# Editing a minibinder against a cyanobacterial ABM domain

The starting design is a helical minibinder of 81 residues that rests its second and fourth helices against the target, an ABM domain-containing protein from Cyanophyceae. The target sequence may be just one domain of that protein.

Target: MWHVNITCDGAAWKRYTAEFKTMAEEYQSELIGSKKMPDGTSIMSYKIEDVSDAEEFQEKCANFPGFTSDLESL

Starting design: SARAIAAEVARLAAGVSRGDPEAKEQFLNIIRVVQKYATPRLKRELLPLVQRIREEAIRRGYSEKAVRLLKMLIQVVEANN

All structures and binding outcomes here are computed predictions, not laboratory measurements.

The binder's Ile31, Gln35, Met72 and Val76 gather around the target's Trp2, and its Leu28 lies against a target helix. Positively charged binder residues form salt bridges with acidic target residues: Lys24 and Arg68 with Glu55 and Glu59, Lys65 with Glu59, Arg32 with Asp50, and Lys71 with Asp70.

Each variant is made from the best design so far, called the template, and compared with it. All edits are in the binder.

## Phenylalanine in place of Gln35 and Leu69, threonine in place of Lys71

Should these edits go into the next round of design?

Result: No; they are predicted to undermine binding.

In the template, Gln35 hydrogen-bonds to the target's Trp2 and Ser73, Leu69 grazes its Glu55, and Lys71 pairs with its Asp70. The variant cannot be placed reliably on the target. Lost polar contacts or added bulk could be responsible, but no edit can be singled out.

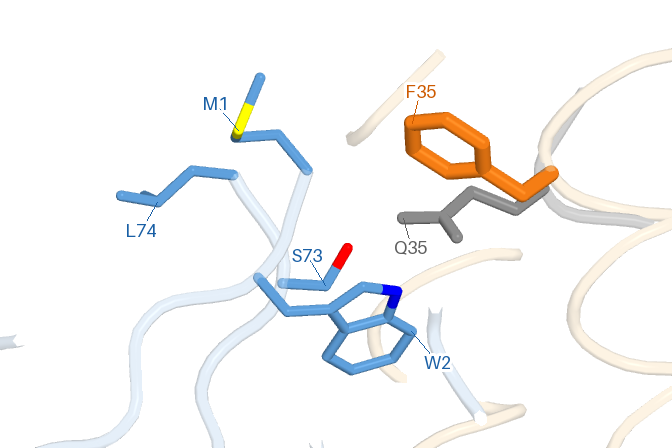
Phenylalanine in place of Gln35 near target Met1, Trp2, Ser73 and Leu74, with the old side chain gray, the new one orange and target residues blue. Throughout, dashed lines are the polar contacts of just the one model drawn; some don't hold up in repeat predictions, and the text doesn't count them.

## Lysine in place of Arg32, histidine in place of Lys71, serine in place of Val76

Does this variant retain less affinity than the template?

Result: Yes, it is predicted to retain less.

Arg32 forms a salt bridge with the target's Asp50, lies against its Val51 and hydrogen-bonds to its Ser52. The new contacts are uncertain. Lysine may not reproduce that network, mostly uncharged histidine is a poorer partner for target Asp70, and serine offers target Trp2 less nonpolar surface.

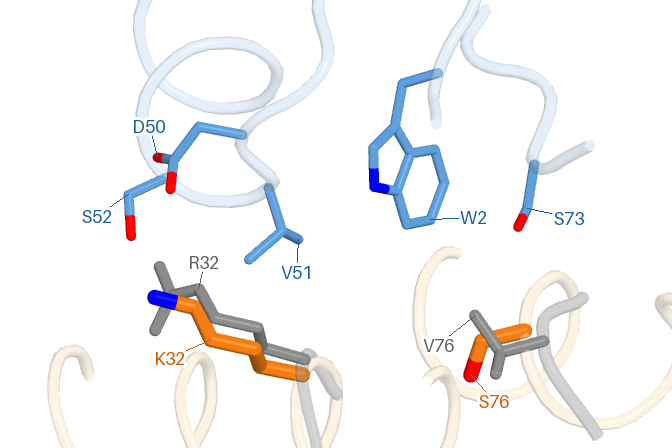
Lysine in place of Arg32 and serine in place of Val76, with target Trp2, Asp50, Val51 and Ser52.

## Leucine in place of Ile30, arginine in place of Gln35, glutamate in place of Gln75

Do these edits improve or worsen binding?

Result: They worsen predicted binding greatly.

Ile30 has no lasting target contact, whereas Gln35 engages target Trp2 and Gln75 hydrogen-bonds to the target backbone at Leu71 and Ser73. No dependable bound arrangement emerges for the variant. New charges beside these strands may be poorly tolerated, although the edits' effects cannot be separated.

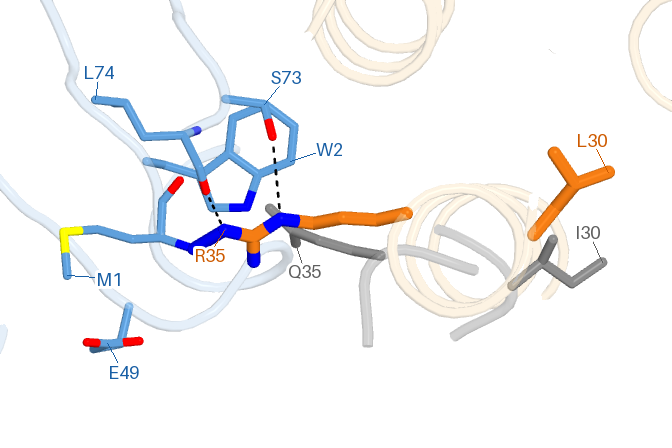
Arginine in place of Gln35 and leucine in place of Ile30, with target Met1, Trp2, Glu49 and Ser73.

## Asparagine in place of Ser17

Is this variant going to bind the target worse?

Result: No, it is expected to bind about equally, and the template stays.

Position 17 is on the first helix, where neither small polar side chain keeps contact with the target.

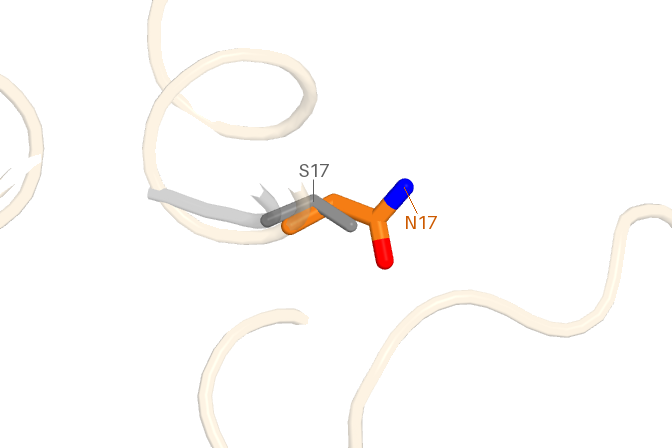
Asparagine in place of Ser17, with no target residue close enough to draw.

## Isoleucine in place of Arg32

Does this edit weaken binding?

Result: Yes, the prediction is that it does.

Isoleucine could in principle cover target Val51, but it cannot supply arginine's salt bridge to Asp50 or hydrogen bond to Ser52. The variant's placement is uncertain, yet this lone edit suggests that those polar contacts matter.

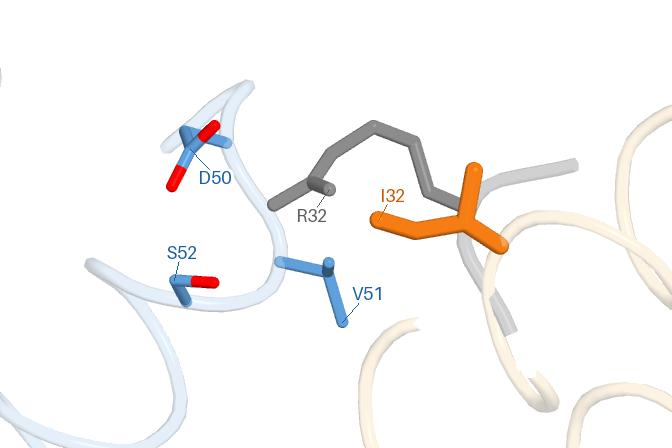
Isoleucine in place of Arg32, with target Asp50, Val51 and Ser52.

## Alanine in place of Gln75

If the binder carried this edit, would binding get stronger?

Result: No, predicted binding stays about the same, so the template keeps glutamine.

Alanine gives up the hydrogen bonds to the target backbone and only brushes target Trp2, Leu71 and Ser73. Arg68 gains packing against target Glu55, Gln58 and Glu59, while binder Lys24, Leu28 and Arg32 lose some of their contacts. The gains and losses may cancel.

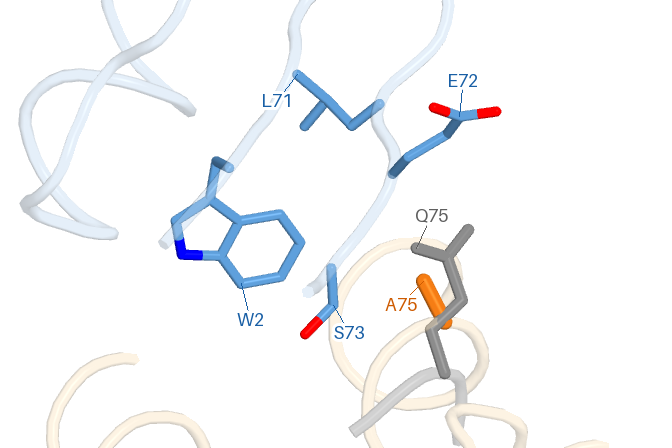
Alanine in place of Gln75, with target Trp2, Leu71, Glu72 and Ser73.

## Methionine in place of Arg32

Should this edit be carried forward?

Result: No; it seems to undermine binding in the prediction.

Methionine is long and flexible like arginine, but has no charge to offer target Asp50, and the variant finds no convincing fit. As with isoleucine, nonpolar surface alone appears insufficient here.

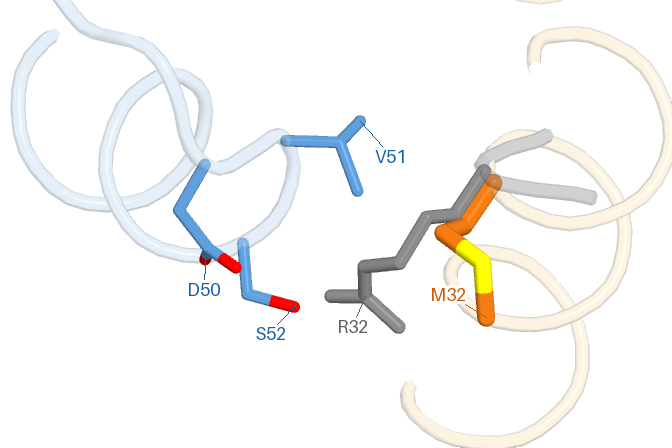
Methionine in place of Arg32, with target Asp50, Val51 and Ser52.

## Alanine in place of Val34

Does this variant hold less affinity than the template?

Result: No, its predicted affinity is about the same, and the template is unchanged.

Although position 34 is on the second helix, next to the binder's Gln35, neither valine nor alanine steadily touches the target.

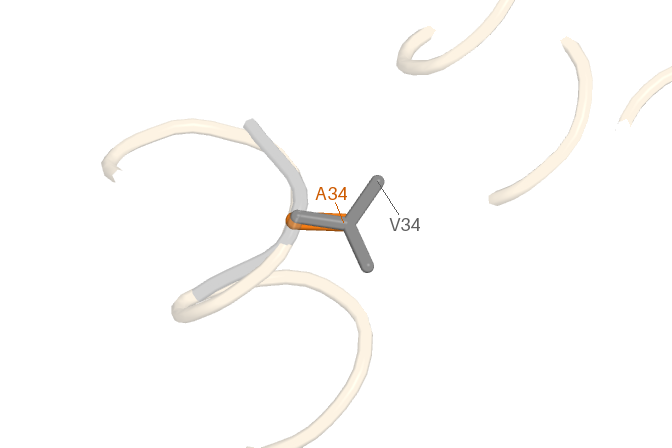
Alanine in place of Val34, with no target residue close enough to draw.

## Alanine in place of Val50 and Gln75, isoleucine in place of Leu69

Can you tell whether this combination improves or worsens binding?

Result: It improves predicted binding, and all three edits enter the template.

Ile69 rests against target Glu55, which leucine only grazed. Ala75 again gives up the backbone hydrogen bonds, and position 50 stays out of contact. Elsewhere, Gln35 gains a hydrogen bond to the backbone of target Met1, Arg68 meets target Gln58, and Ala79 meets target Ser73. Since Ala75 alone is neutral, the benefit probably needs at least one of the other edits.

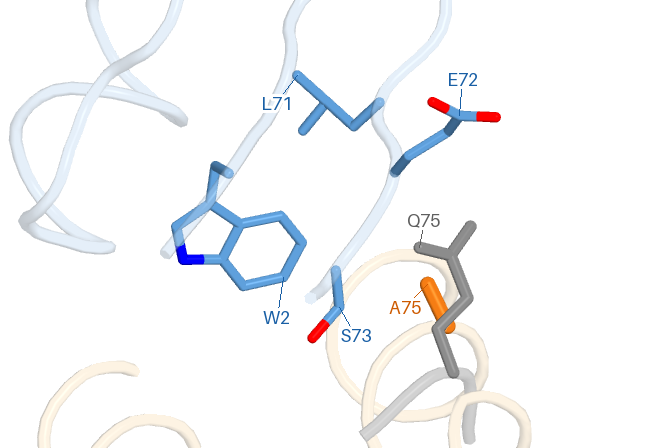
Alanine in place of Gln75, with target Trp2, Leu71, Glu72 and Ser73.

## Glycine in place of Leu28, leucine in place of Arg32, tyrosine in place of Met72

Will this variant bind the target worse?

Result: Yes, it is predicted to bind far worse.

In the template, Leu28 covers target Val51, Ser52 and Glu55, Arg32 pairs with target Asp50, and Met72 nestles among target Trp2, Ala54, Glu55 and Leu71. How the variant sits is unresolved. Glycine removes packing surface, leucine removes a charge, and tyrosine may be too bulky; any of these could contribute.

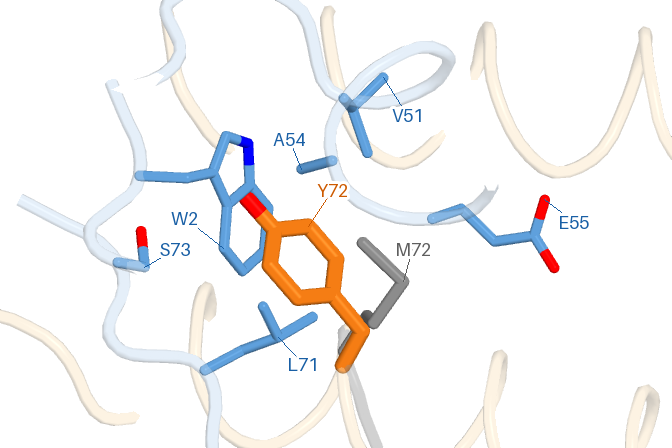
Tyrosine in place of Met72, overlaid on the template's pose, with target Trp2, Ala54, Glu55 and Leu71.

## Alanine in place of Val77

Does this edit weaken binding?

Result: No, it strengthens predicted binding and joins the template.

Neither residue at this fourth-helix position holds a target contact, and Arg68 loses its packing against target Gln58. The contacts do not explain the gain.

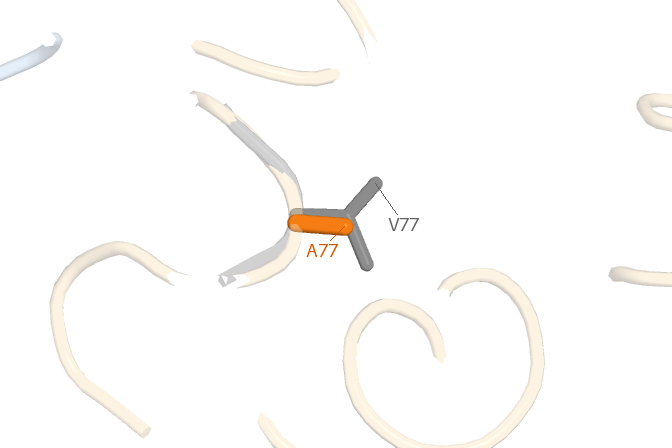
Alanine in place of Val77, with no target residue close enough to draw.

## Histidine in place of Lys65

If the binder carried histidine here, would binding get stronger?

Result: No, it is expected to weaken instead.

Lys65, on the fourth helix, forms a salt bridge with target Glu59. Histidine trades this for a hydrogen bond to target Glu55. A shorter, mostly neutral side chain probably suits this acidic patch less well.

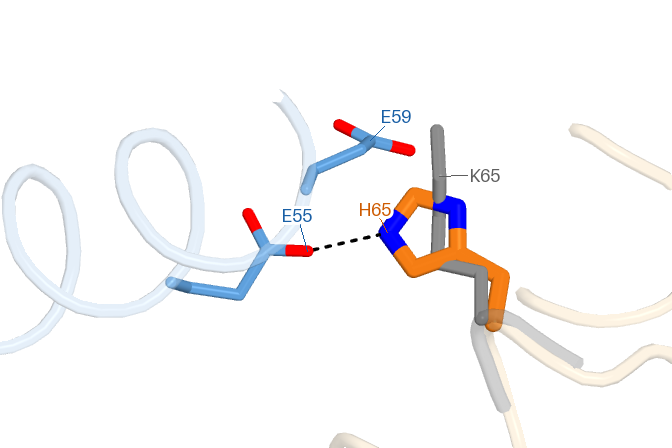
Histidine in place of Lys65, with target Glu55 and Glu59.

## Glutamine in place of Ala79

Should this edit go into the next round?

Result: No; modelled binding is weaker.

Ala79 lies in the loop after the fourth helix, against target Ser73. Glutamine hydrogen-bonds to that serine and reaches target Leu74. The new contacts may not repay the cost of immobilizing a longer polar side chain and stripping away its water.

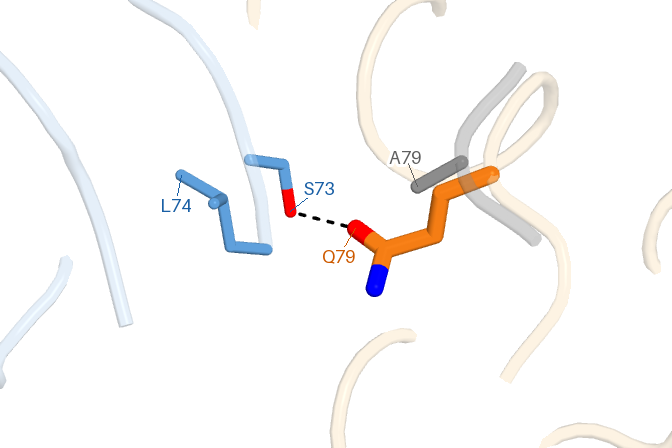
Glutamine in place of Ala79, with target Ser73 and Leu74.

## Asparagine in place of Leu28

Does this variant retain less affinity than the template?

Result: Yes, its predicted affinity is far lower.

Leucine fits against target Val51, Ser52 and Glu55, whereas asparagine hardly reaches them. Ile69 also loses its packing against target Glu55, although Arg68 regains target Gln58. This face of the target helix appears to need a substantial nonpolar side chain.

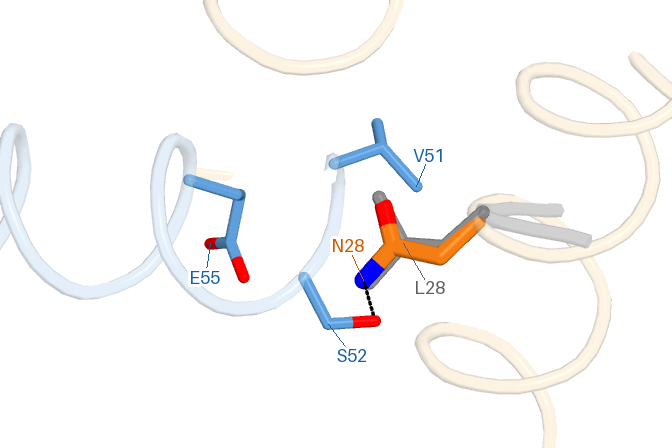
Asparagine in place of Leu28, with target Val51, Ser52 and Glu55.

## Alanine in place of Val34, on the current template

Does this edit now improve or worsen binding?

Result: It improves computed binding and is carried forward.

Position 34 still has no lasting target contact, but Arg68 gains packing against target Gln58 and Glu59. The effect is presumably indirect, perhaps through how the binder's helices settle together. An edit that is neutral in the starting design can evidently matter once other residues change.

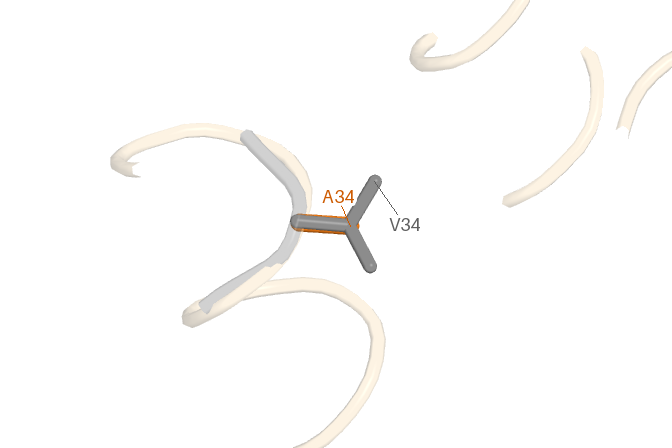
Alanine in place of Val34, with no target residue close enough to draw.

## Valine in place of Ile30

Is this variant going to bind worse?

Result: No, predicted binding is about equal, and the template keeps isoleucine.

The edit trims one carbon from a branched side chain on the second helix. Neither version steadily engages the target.

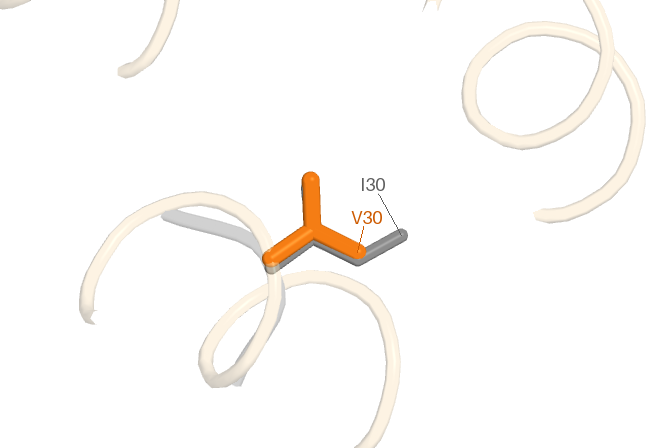
Valine in place of Ile30, with no target residue close enough to draw.

## Glutamine in place of Ala75

Does restoring the original glutamine weaken binding?

Result: Yes, predicted binding falls sharply.

Where alanine only skims the target, glutamine hydrogen-bonds to the backbone of its Ser73. However, Arg68 loses its salt bridge and packing with target Glu59, and Met72 loses target Ala54. Since glutamine and alanine fare alike in the starting design, the intervening edits may have produced a fit that depends on a small residue here.

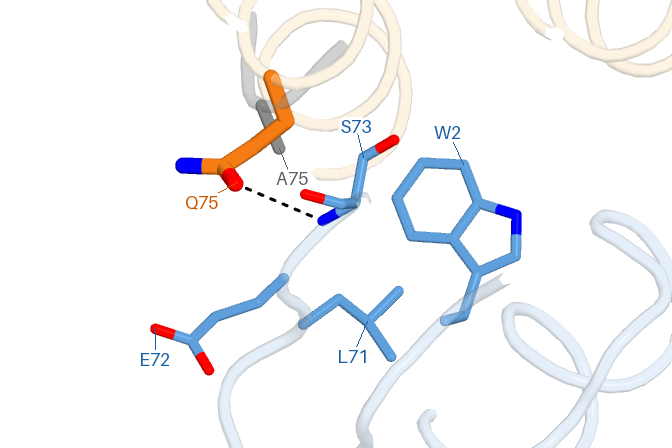
Glutamine in place of Ala75, with target Trp2, Leu71, Glu72 and Ser73.

## Valine in place of Ala34, threonine in place of Lys65, glutamine in place of Ala75

If the binder carried these edits, would binding get stronger?

Result: No, it is predicted to become much weaker.

Val34 stays out of contact, Thr65 gives up the salt bridge to target Glu59, and Gln75 hydrogen-bonds to the backbone of target Leu71. Again Arg68 loses target Glu59 and Met72 loses target Ala54. New salt bridges, from Lys24 to target Glu59 and Arg68 to target Glu55, apparently do not compensate. Glutamine alone causes a large drop, but the other edits may contribute.

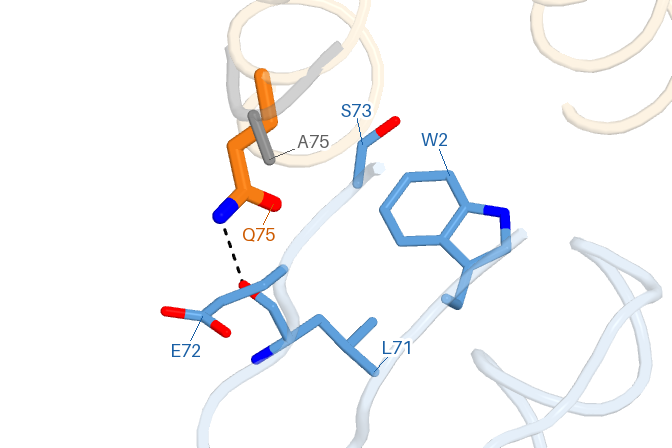
Glutamine in place of Ala75, with target Trp2, Leu71, Glu72 and Ser73.

## Lysine in place of Arg68

Should this edit be adopted?

Result: No; it is predicted to undermine binding.

Arginine lies along target Gln58 and Glu59, forming a salt bridge with the latter. Lysine keeps the charge but holds no contact, while Ile69 loses its packing with target Glu55 and Met72 with target Ala54. Arginine's reach and broad, flat tip probably matter beyond its charge.

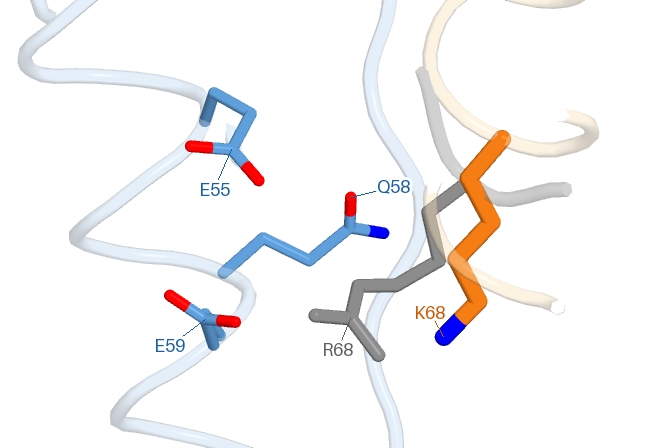
Lysine in place of Arg68, with target Glu55, Gln58 and Glu59.

## The final design and what this target wants

The best design carries alanine in place of Val34, Val50, Gln75 and Val77, and isoleucine in place of Leu69. It is predicted to bind far better than the starting design, with moderate confidence in the modelled interface.

Final design: SARAIAAEVARLAAGVSRGDPEAKEQFLNIIRVAQKYATPRLKRELLPLAQRIREEAIRRGYSEKAVRILKMLIAVAEANN

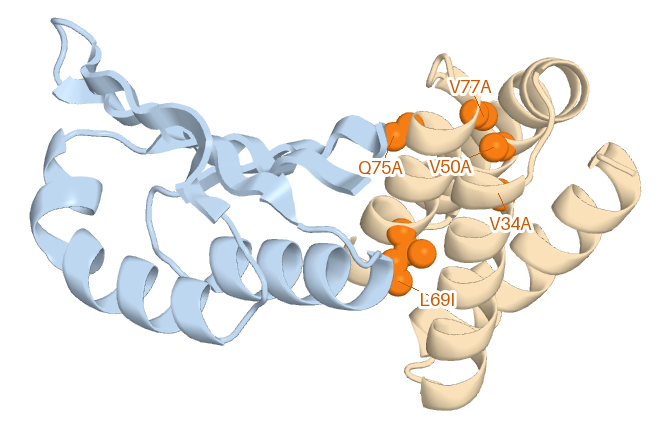
The whole final complex, with the target pale blue, the binder pale orange and side chains that differ from the start as orange spheres.

The predictions favor a nonpolar center, with the binder's Leu28, Ile31, Ile69, Met72 and Val76 covering target Trp2 and the helix from Val51 to Glu55. The evidence is clearest for Leu28, the only one of these edited alone. Beside them, Gln35 supplies hydrogen bonds to target Met1, Trp2 and Ser73.

Around that center, they favor long, positively charged side chains: Arg32 for target Asp50, and Lys65 and Arg68 for target Glu59. The untested Lys24 pairs with target Glu55. They disfavor nonpolar replacements at binder position 32, histidine at 65 and even lysine at 68.

Near target Ser73, the predictions favor alanine at binder positions 75 and 79 in the refined design, where glutamine is best avoided despite the hydrogen bond it adds. Alanine is also favored at 34 and 77, apparently indirectly. Because the preferences at 34 and 75 depend on the rest of the binder, a neutral edit is worth trying again after the template changes.